A nanobody on the active-site face of a bacterial thioredoxin

The surface this nanobody covers is the active-site face of a bacterial thioredoxin: an exposed tryptophan, the cysteine-glycine-proline turn that follows it, and the loops alongside. All structures here are predicted, and every effect on binding comes from a model's assessment of the interface, not from measurement.

The target sequence is: MAQDAKYVTLTDSNFEQEVLKSDVPVLVDFWAAWCGPCRVIAPVIDELAEEFEGRAKVAKMDVDHNPQTPMAYGIRSIPTLLFFKDGQVVDQMIGGSPSMKKALAAKLEALTAQATA

The starting nanobody is: QVQLQESGGGLVQAGGSLRLSCTASGRTSGINGMGWFRQAPGKDREFVAAIRWSDGDTDNAGSVKGRFTISRDNAKNTVYLQMNSLKPEDTAVYYCAALVEREDNPYAAEMYWGQGTQVTVSS

Folding the sequences together gives this model.
Amino acid sequence: MAQDAKYVTLTDSNFEQEVLKSDVPVLVDFWAAWCGPCRVIAPVIDELAEEFEGRAKVAKMDVDHNPQTPMAYGIRSIPTLLFFKDGQVVDQMIGGSPSMKKALAAKLEALTAQATA
Amino acid sequence: QVQLQESGGGLVQAGGSLRLSCTASGRTSGINGMGWFRQAPGKDREFVAAIRWSDGDTDNAGSVKGRFTISRDNAKNTVYLQMNSLKPEDTAVYYCAALVEREDNPYAAEMYWGQGTQVTVSS
Repeated sequence: MAQDAKYVTLTDSNFEQEVLKSDVPVLVDFWAAWCGPCRVIAPVIDELAEEFEGRAKVAKMDVDHNPQTPMAYGIRSIPTLLFFKDGQVVDQMIGGSPSMKKALAAKLEALTAQATA
Repeated sequence: QVQLQESGGGLVQAGGSLRLSCTASGRTSGINGMGWFRQAPGKDREFVAAIRWSDGDTDNAGSVKGRFTISRDNAKNTVYLQMNSLKPEDTAVYYCAALVEREDNPYAAEMYWGQGTQVTVSS
């Protein structure tokens, strides 16, 4: 099923290892179950995780159950998508527009190209 | 902006019931959902339950499933938390929360918090 998708589930406990110490770029989706726009982009996140497997890490963090990391990064709106490279936030997109897959893919593609160059 | 006002907290014996209410005021047309969190002394704030405004779908924390029921009255911009079979472990300050669509980005929601209402469950 789609729940076996290639994205990584983040917690306050594993964020450093999975995101900050990642050898590839990481896209982090900060979300909550009762957030309408978050549900709109959930299939897009699943597709990106599969599309970029091995080249970038796609991950999700539930802000209801993991309060520390969202606070540390100043997450005030959801969904918020942060792009990490080499342990640093390098880009972001805020909001769950139905049309945002193309923009997200382009940003990830650019980051993976820099990593291979 | 949105303001949230909780009511219905208090002292109750284990096994008892309470009903919390929370009413939103201000820019309520953008509400995406409302819910409840709680915080016991010395612990992090914990998700309890939420209801999505568009379709009434609910989500409950495992620790309260079967005992707490969230419901809503859209016309009054009010959410309710019916708490049954209360345990001393449910003692906490209960915070109402609302996810409200941003004015400058309708595809994003921002969380607003009430001041909290104390629930104390004695054994």

Numbering runs sequentially along each chain, with no antibody scheme. In the starting model, the binder's A50, L99 and M111 gather around target W34. CDR3 follows the target loops containing S77, I78 and I94 to S97, while framework residues F37 and F47 lie against target D64. Each design is made from the best design so far and compared with it.

1. R102Y and M111G, both in CDR3, give lower predicted affinity. The arginine's hydrogen bond to target S77 becomes a simple contact from tyrosine, and glycine gives up the methionine's contact with target W34, only grazing target R76. Binder N105 also loses its hydrogen bond to the backbone of target I94. Any of these losses could matter, and the two swaps cannot be separated. Neither is kept.

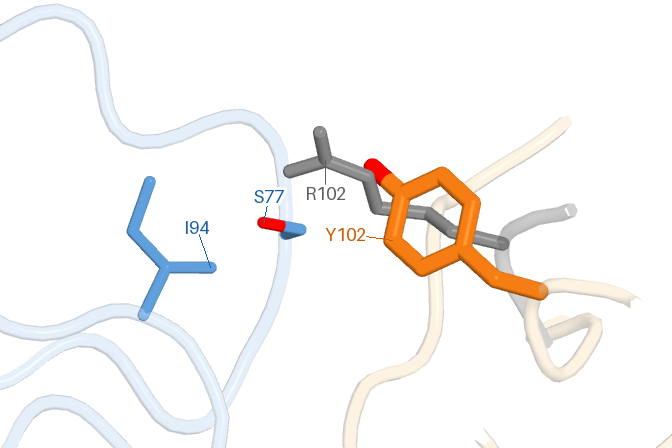
R102Y near target S77 and I94, with the old side chain in gray, the new one in orange and the target's residues in blue. Throughout, dashed lines are the polar contacts of just the one model drawn; the text counts only contacts that most of the models share.

2. G35Q, in CDR1, scores about level with the starting design. Glycine brushes target W34, and glutamine does little more, brushing W34 and D64. Elsewhere, binder D59 reaches target W34 as M111 leaves it, and binder R45 and M111 form backbone hydrogen bonds to target Q68 and R76, respectively. The gains and the loss seem to cancel, and the glycine stays.

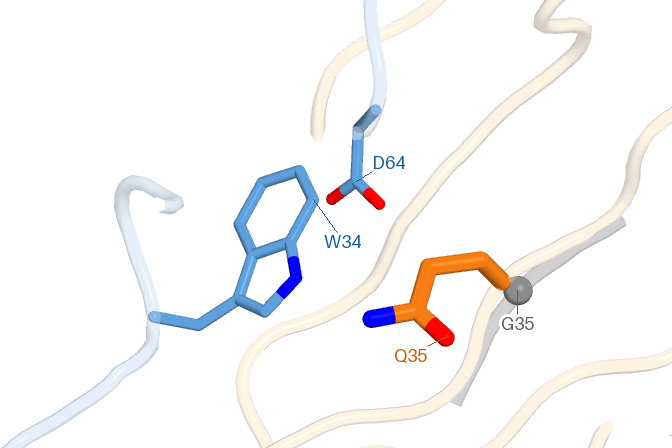
G35Q beside target W34 and D64, with the old binder laid onto the new pose.

3. G33M, also in CDR1, is predicted to be very harmful. The glycine sits at the edge of target W34, and with methionine there the model cannot place the binder reliably. There may be no room for a long side chain, or the loop may need glycine's flexibility. The swap is dropped.

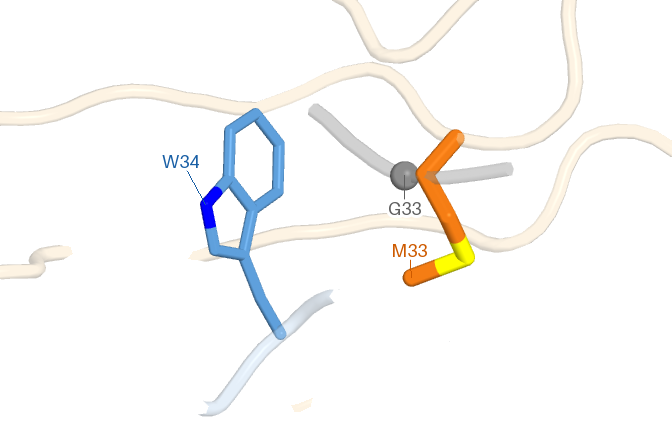
G33M next to target W34.

4. With R102G and Y107G in CDR3, the design scores below the start. Position 102 loses its hydrogen bond to target S77 and has no lasting contact. Position 107 keeps its main-chain hydrogen bond with target G96, but the ring that lay along target G95 to P98 is gone. Lost contacts and a floppier loop are both plausible causes, and both swaps are discarded.

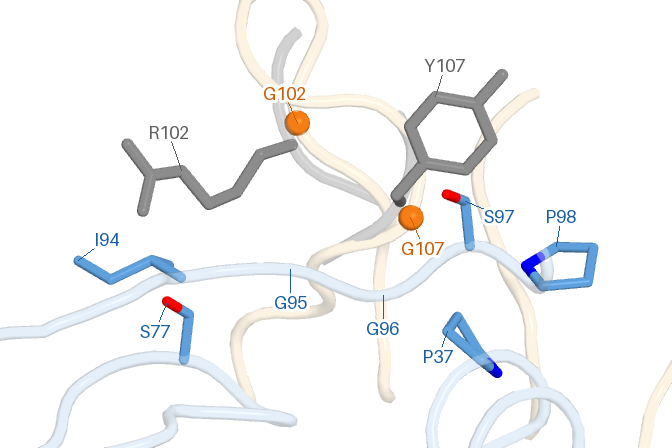
Y107G and R102G with target P37, S77 and I94 to P98.

5. For A108F in CDR3, the predicted effect is strongly negative. Alanine lightly touches target S77, I78, I94 and G95. Phenylalanine presses against S77, but binder R102 loses its hydrogen bond to that serine, and binder N105 loses its bond to target I94. The ring is probably too bulky to let the loop lie flat, so alanine is retained.

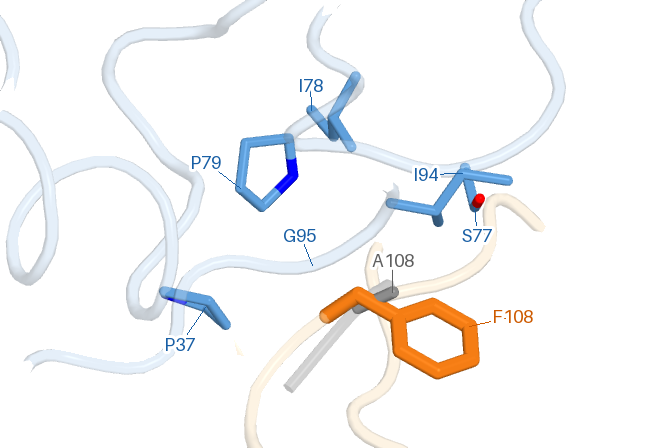
A108F among target P37, S77, I78, P79, I94 and G95.

6. L99D, in CDR3, is far inferior by the score. Leucine fills a nonpolar patch formed by target W34, C35 and I78, and with aspartate no dependable complex emerges. A carboxylate here would have to shed water with little to pair with, which probably explains the result. Leucine remains.

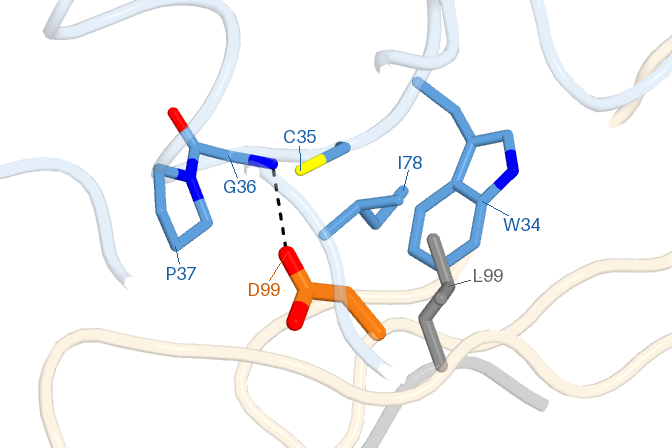
L99D facing target W34 to P37 and I78.

7. L99A lowers predicted affinity. Alanine still meets target W34 but falls short of C35 and I78. The penalty is smaller than for aspartate, which suggests that leaving this patch partly empty costs less than putting a charge into it. The starting design is still the best so far.

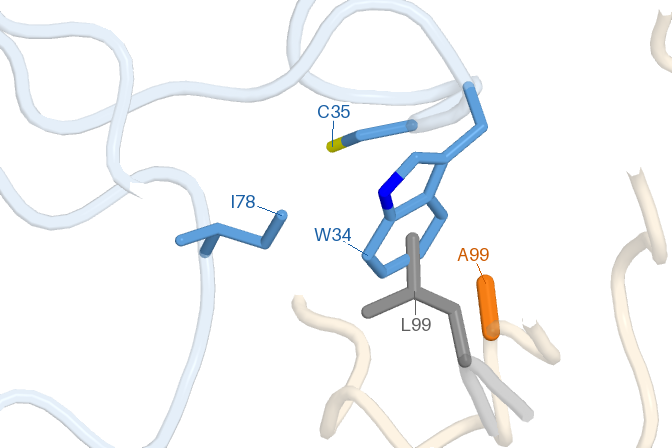
L99A with target W34, C35 and I78.

8. D57T, in CDR2, is predicted to be harmless, with no clear benefit. Neither aspartate nor threonine holds a persistent contact with the target in these models, so removing the charge apparently changes little. The aspartate is left in place.

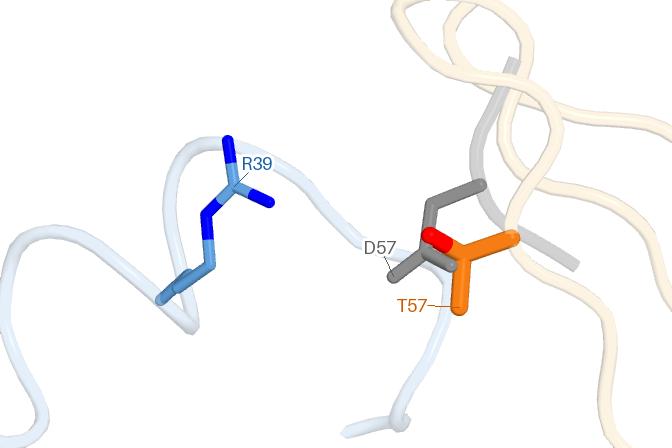
D57T near target R39.

9. A109D, in CDR3, scores above the starting design. The main-chain hydrogen bond with target I78 is preserved, and the longer side chain now rests against target P37, at the start of the active-site helix. Aspartate forms no salt bridge here, so the gain may come from how this short, acidic group fits beside the turn. This becomes the best design so far.

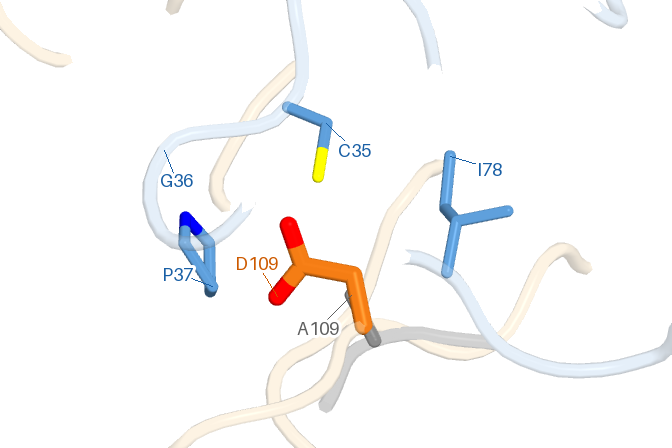
A109D beside target C35, G36, P37 and I78.

10. The predicted effect of D109H is negative. Histidine makes the same contacts as aspartate, touching target P37 and bonding through its backbone to target I78, so the contacts do not explain the difference. Reaching the proline is evidently not enough, and aspartate's smaller size or its charge may be what counts. D109 is carried forward.

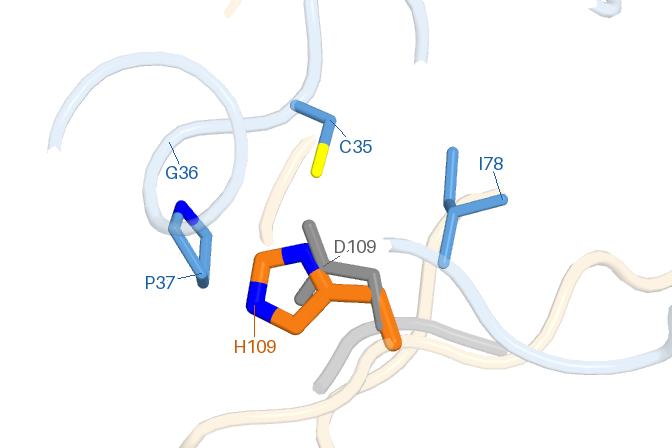
D109H beside target C35, G36, P37 and I78.

11. N32S in CDR1 and S54I in CDR2 together raise predicted affinity. Neither position stays in touch with the target, before or after. The one new contact is between binder R52 and target W34, so the swaps may act indirectly by adjusting the loops around the tryptophan. Neither can be credited alone, and both join D109 in the best design so far.

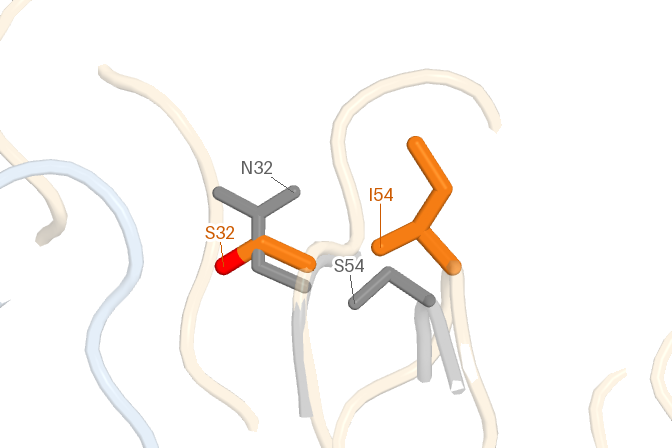
N32S and S54I, with no target residue close enough to be drawn.

12. With L99I in CDR3, predicted affinity is much lower. Isoleucine keeps target W34 and C35 but misses I78. Binder R52 also comes away from target W34 and R39, and framework D44 loses a contact it had acquired with target P67. Isoleucine is about as hydrophobic as leucine, so the likely problem is shape: branching next to the backbone may unseat the binder. Leucine is kept.

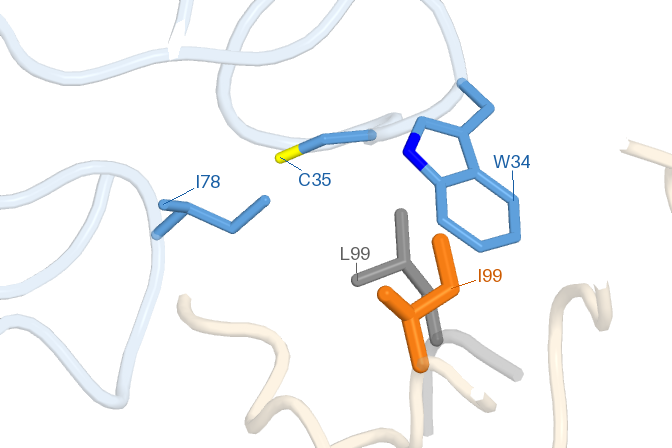
L99I with target W34, C35 and I78.

13. S32N, which restores the original CDR1 residue, and R102A in CDR3 score below the best design so far. Position 32 remains clear of the target, while alanine at 102 cannot make the hydrogen bond to target S77. That bond is the visible loss, as in designs 1 and 4, but each time a second swap clouds the attribution. S32 and R102 stay.

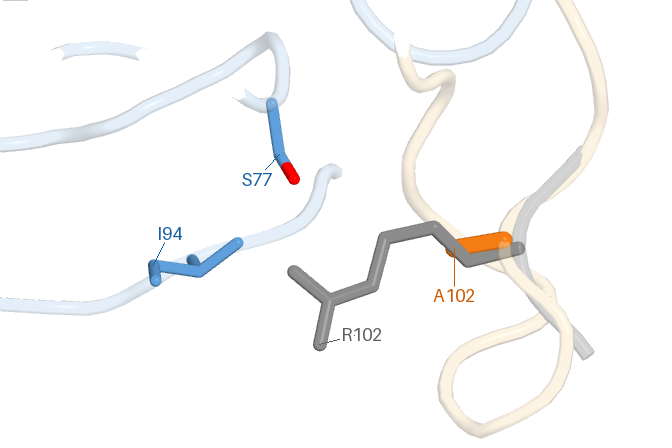
R102A near target S77 and I94.

14. Y107L and A108Q, neighbors in CDR3, are predicted to be very harmful as a pair. Leucine keeps the backbone bond with target G96 and touches G96 and S97, but loses G95. Glutamine makes closer contact than alanine with target S77, I94 and G95, and hydrogen-bonds to S77. Across the interface, however, binder F37 leaves target D64, and binder D44 loses both target P67 and a hydrogen bond to Q68. Extra bulk at 108 may tilt the binder, though the leucine could share the blame. Neither swap is adopted.

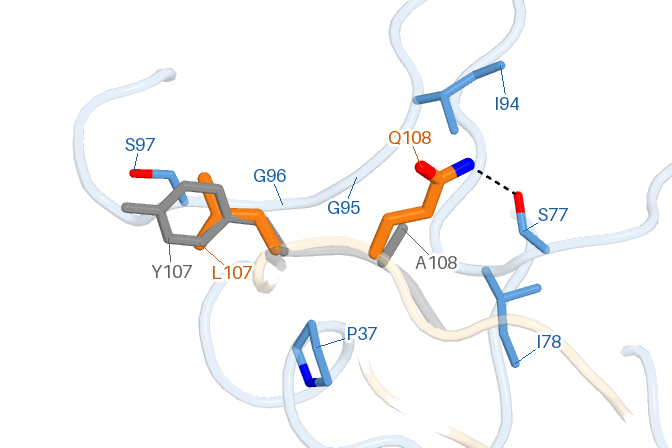
Y107L and A108Q with target P37, S77, I78 and I94 to S97.

15. Y107R is inferior by the score. Arginine runs along target G95, G96 and S97 just as tyrosine does, and keeps the main-chain bond to G96, so the pattern of contacts offers no explanation. A flat, rigid ring may simply cover this glycine-rich stretch better than a flexible, charged chain. Tyrosine is retained.

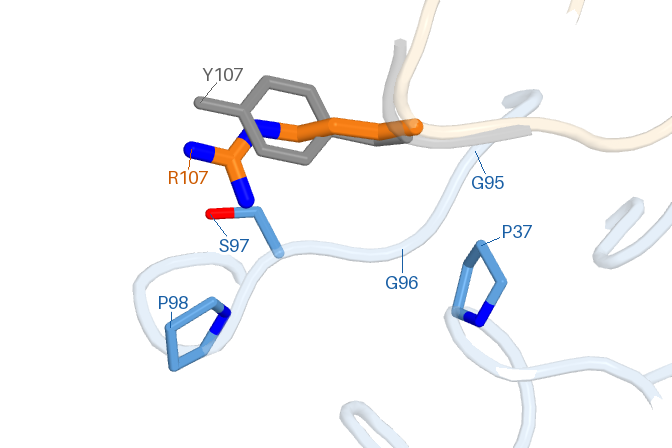
Y107R along target G95 to P98, with P37 also drawn.

16. R52I, in CDR2, brings a large drop in predicted affinity. The arginine lies against target W34 and R39, despite sharing the latter's positive charge. Isoleucine removes that pairing of like charges but hardly reaches either residue. Binder A97 gains contact with target W34, while binder D44 loses target P67 and Q68, and binder F47 loses target D64. The arginine's reach seems to outweigh any repulsion, and it stays.

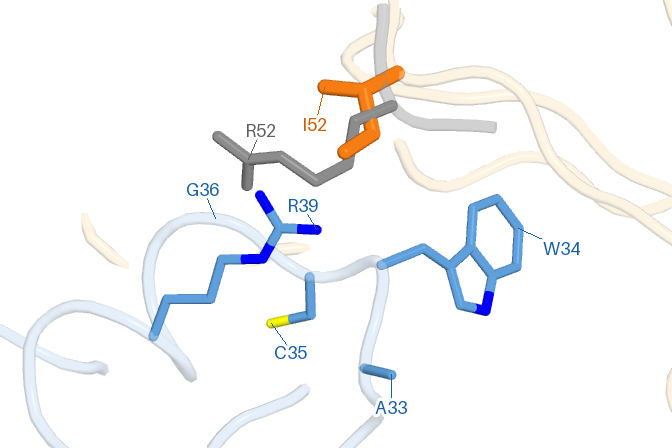
R52I facing target A33 to G36 and R39.

17. E101R, in CDR3, is predicted to be helpful. Glutamate has no stable contact with the target, whereas arginine extends to target P37, which binder D109 also touches. Its long aliphatic stem suits the nonpolar proline ring, and that added cover is a plausible source of the gain, although the charge reversal could contribute. This is now the best design so far.

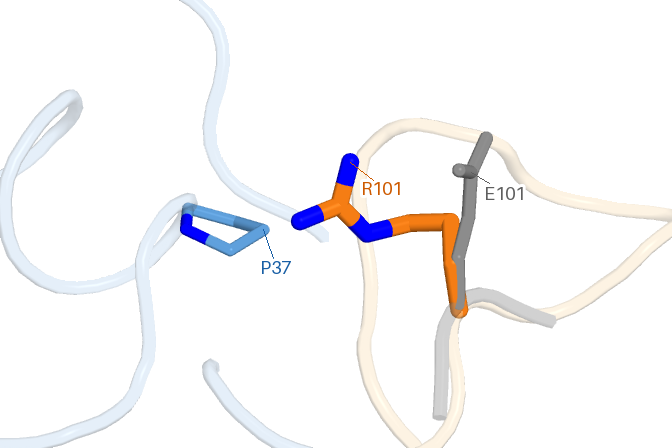
E101R next to target P37.

18. R52T scores below the best design so far. Threonine keeps contact with target W34 but no longer reaches R39. As with isoleucine, removing the positive charge brings no net benefit, which again suggests that a short, branched side chain cannot span this spot. The swap is not kept.

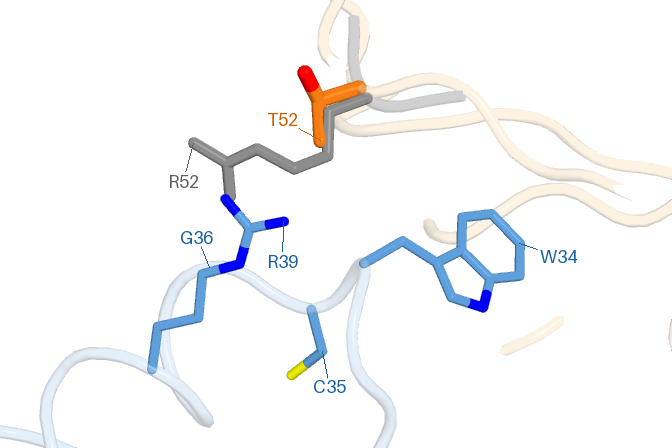
R52T with target W34, C35, G36 and R39.

The best design overall is design 17, which carries N32S, S54I, E101R and A109D. It scores far above the start, and its interface is predicted with confidence.

Its sequence is: QVQLQESGGGLVQAGGSLRLSCTASGRTSGISGMGWFRQAPGKDREFVAAIRWIDGDTDNAGSVKGRFTISRDNAKNTVYLQMNSLKPEDTAVYYCAALVRREDNPYADEMYWGQGTQVTVSS

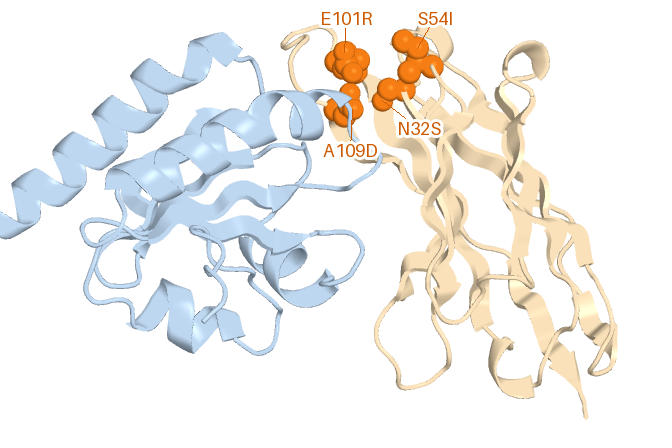
The whole final complex, with the target in pale blue, the binder in pale orange and the side chains that differ from the start as orange spheres.

The predictions favor a binder that encloses target W34, here with A50, R52, L99 and M111. Position 99 is best served by leucine, the only residue tried that is seen to reach target W34, C35 and I78 together. At 52, the long arginine is preferred to shorter, branched residues, even beside target R39. Target P37 is best covered by arginine at 101 and aspartate at 109.

The predictions also favor a CDR3 that lies close along the target's loops, with main-chain hydrogen bonds from 107, 109 and 111 to target G96, I78 and R76. That arrangement goes with tyrosine at 107, a small alanine at 108, N105 bonded to target I94 and, less certainly, arginine at 102 bonded to target S77. Around this core, framework F37, D44 and F47 meet the target between D64 and Q68. Binder D57 and E110 form salt bridges with target R39 and R76 in the final model, though their value there is untested.

What the predictions say to avoid is bulk at binder positions 33 and 108, a charged, shortened or beta-branched residue at 99, and any added contact that comes at the cost of unseating the rest of the interface.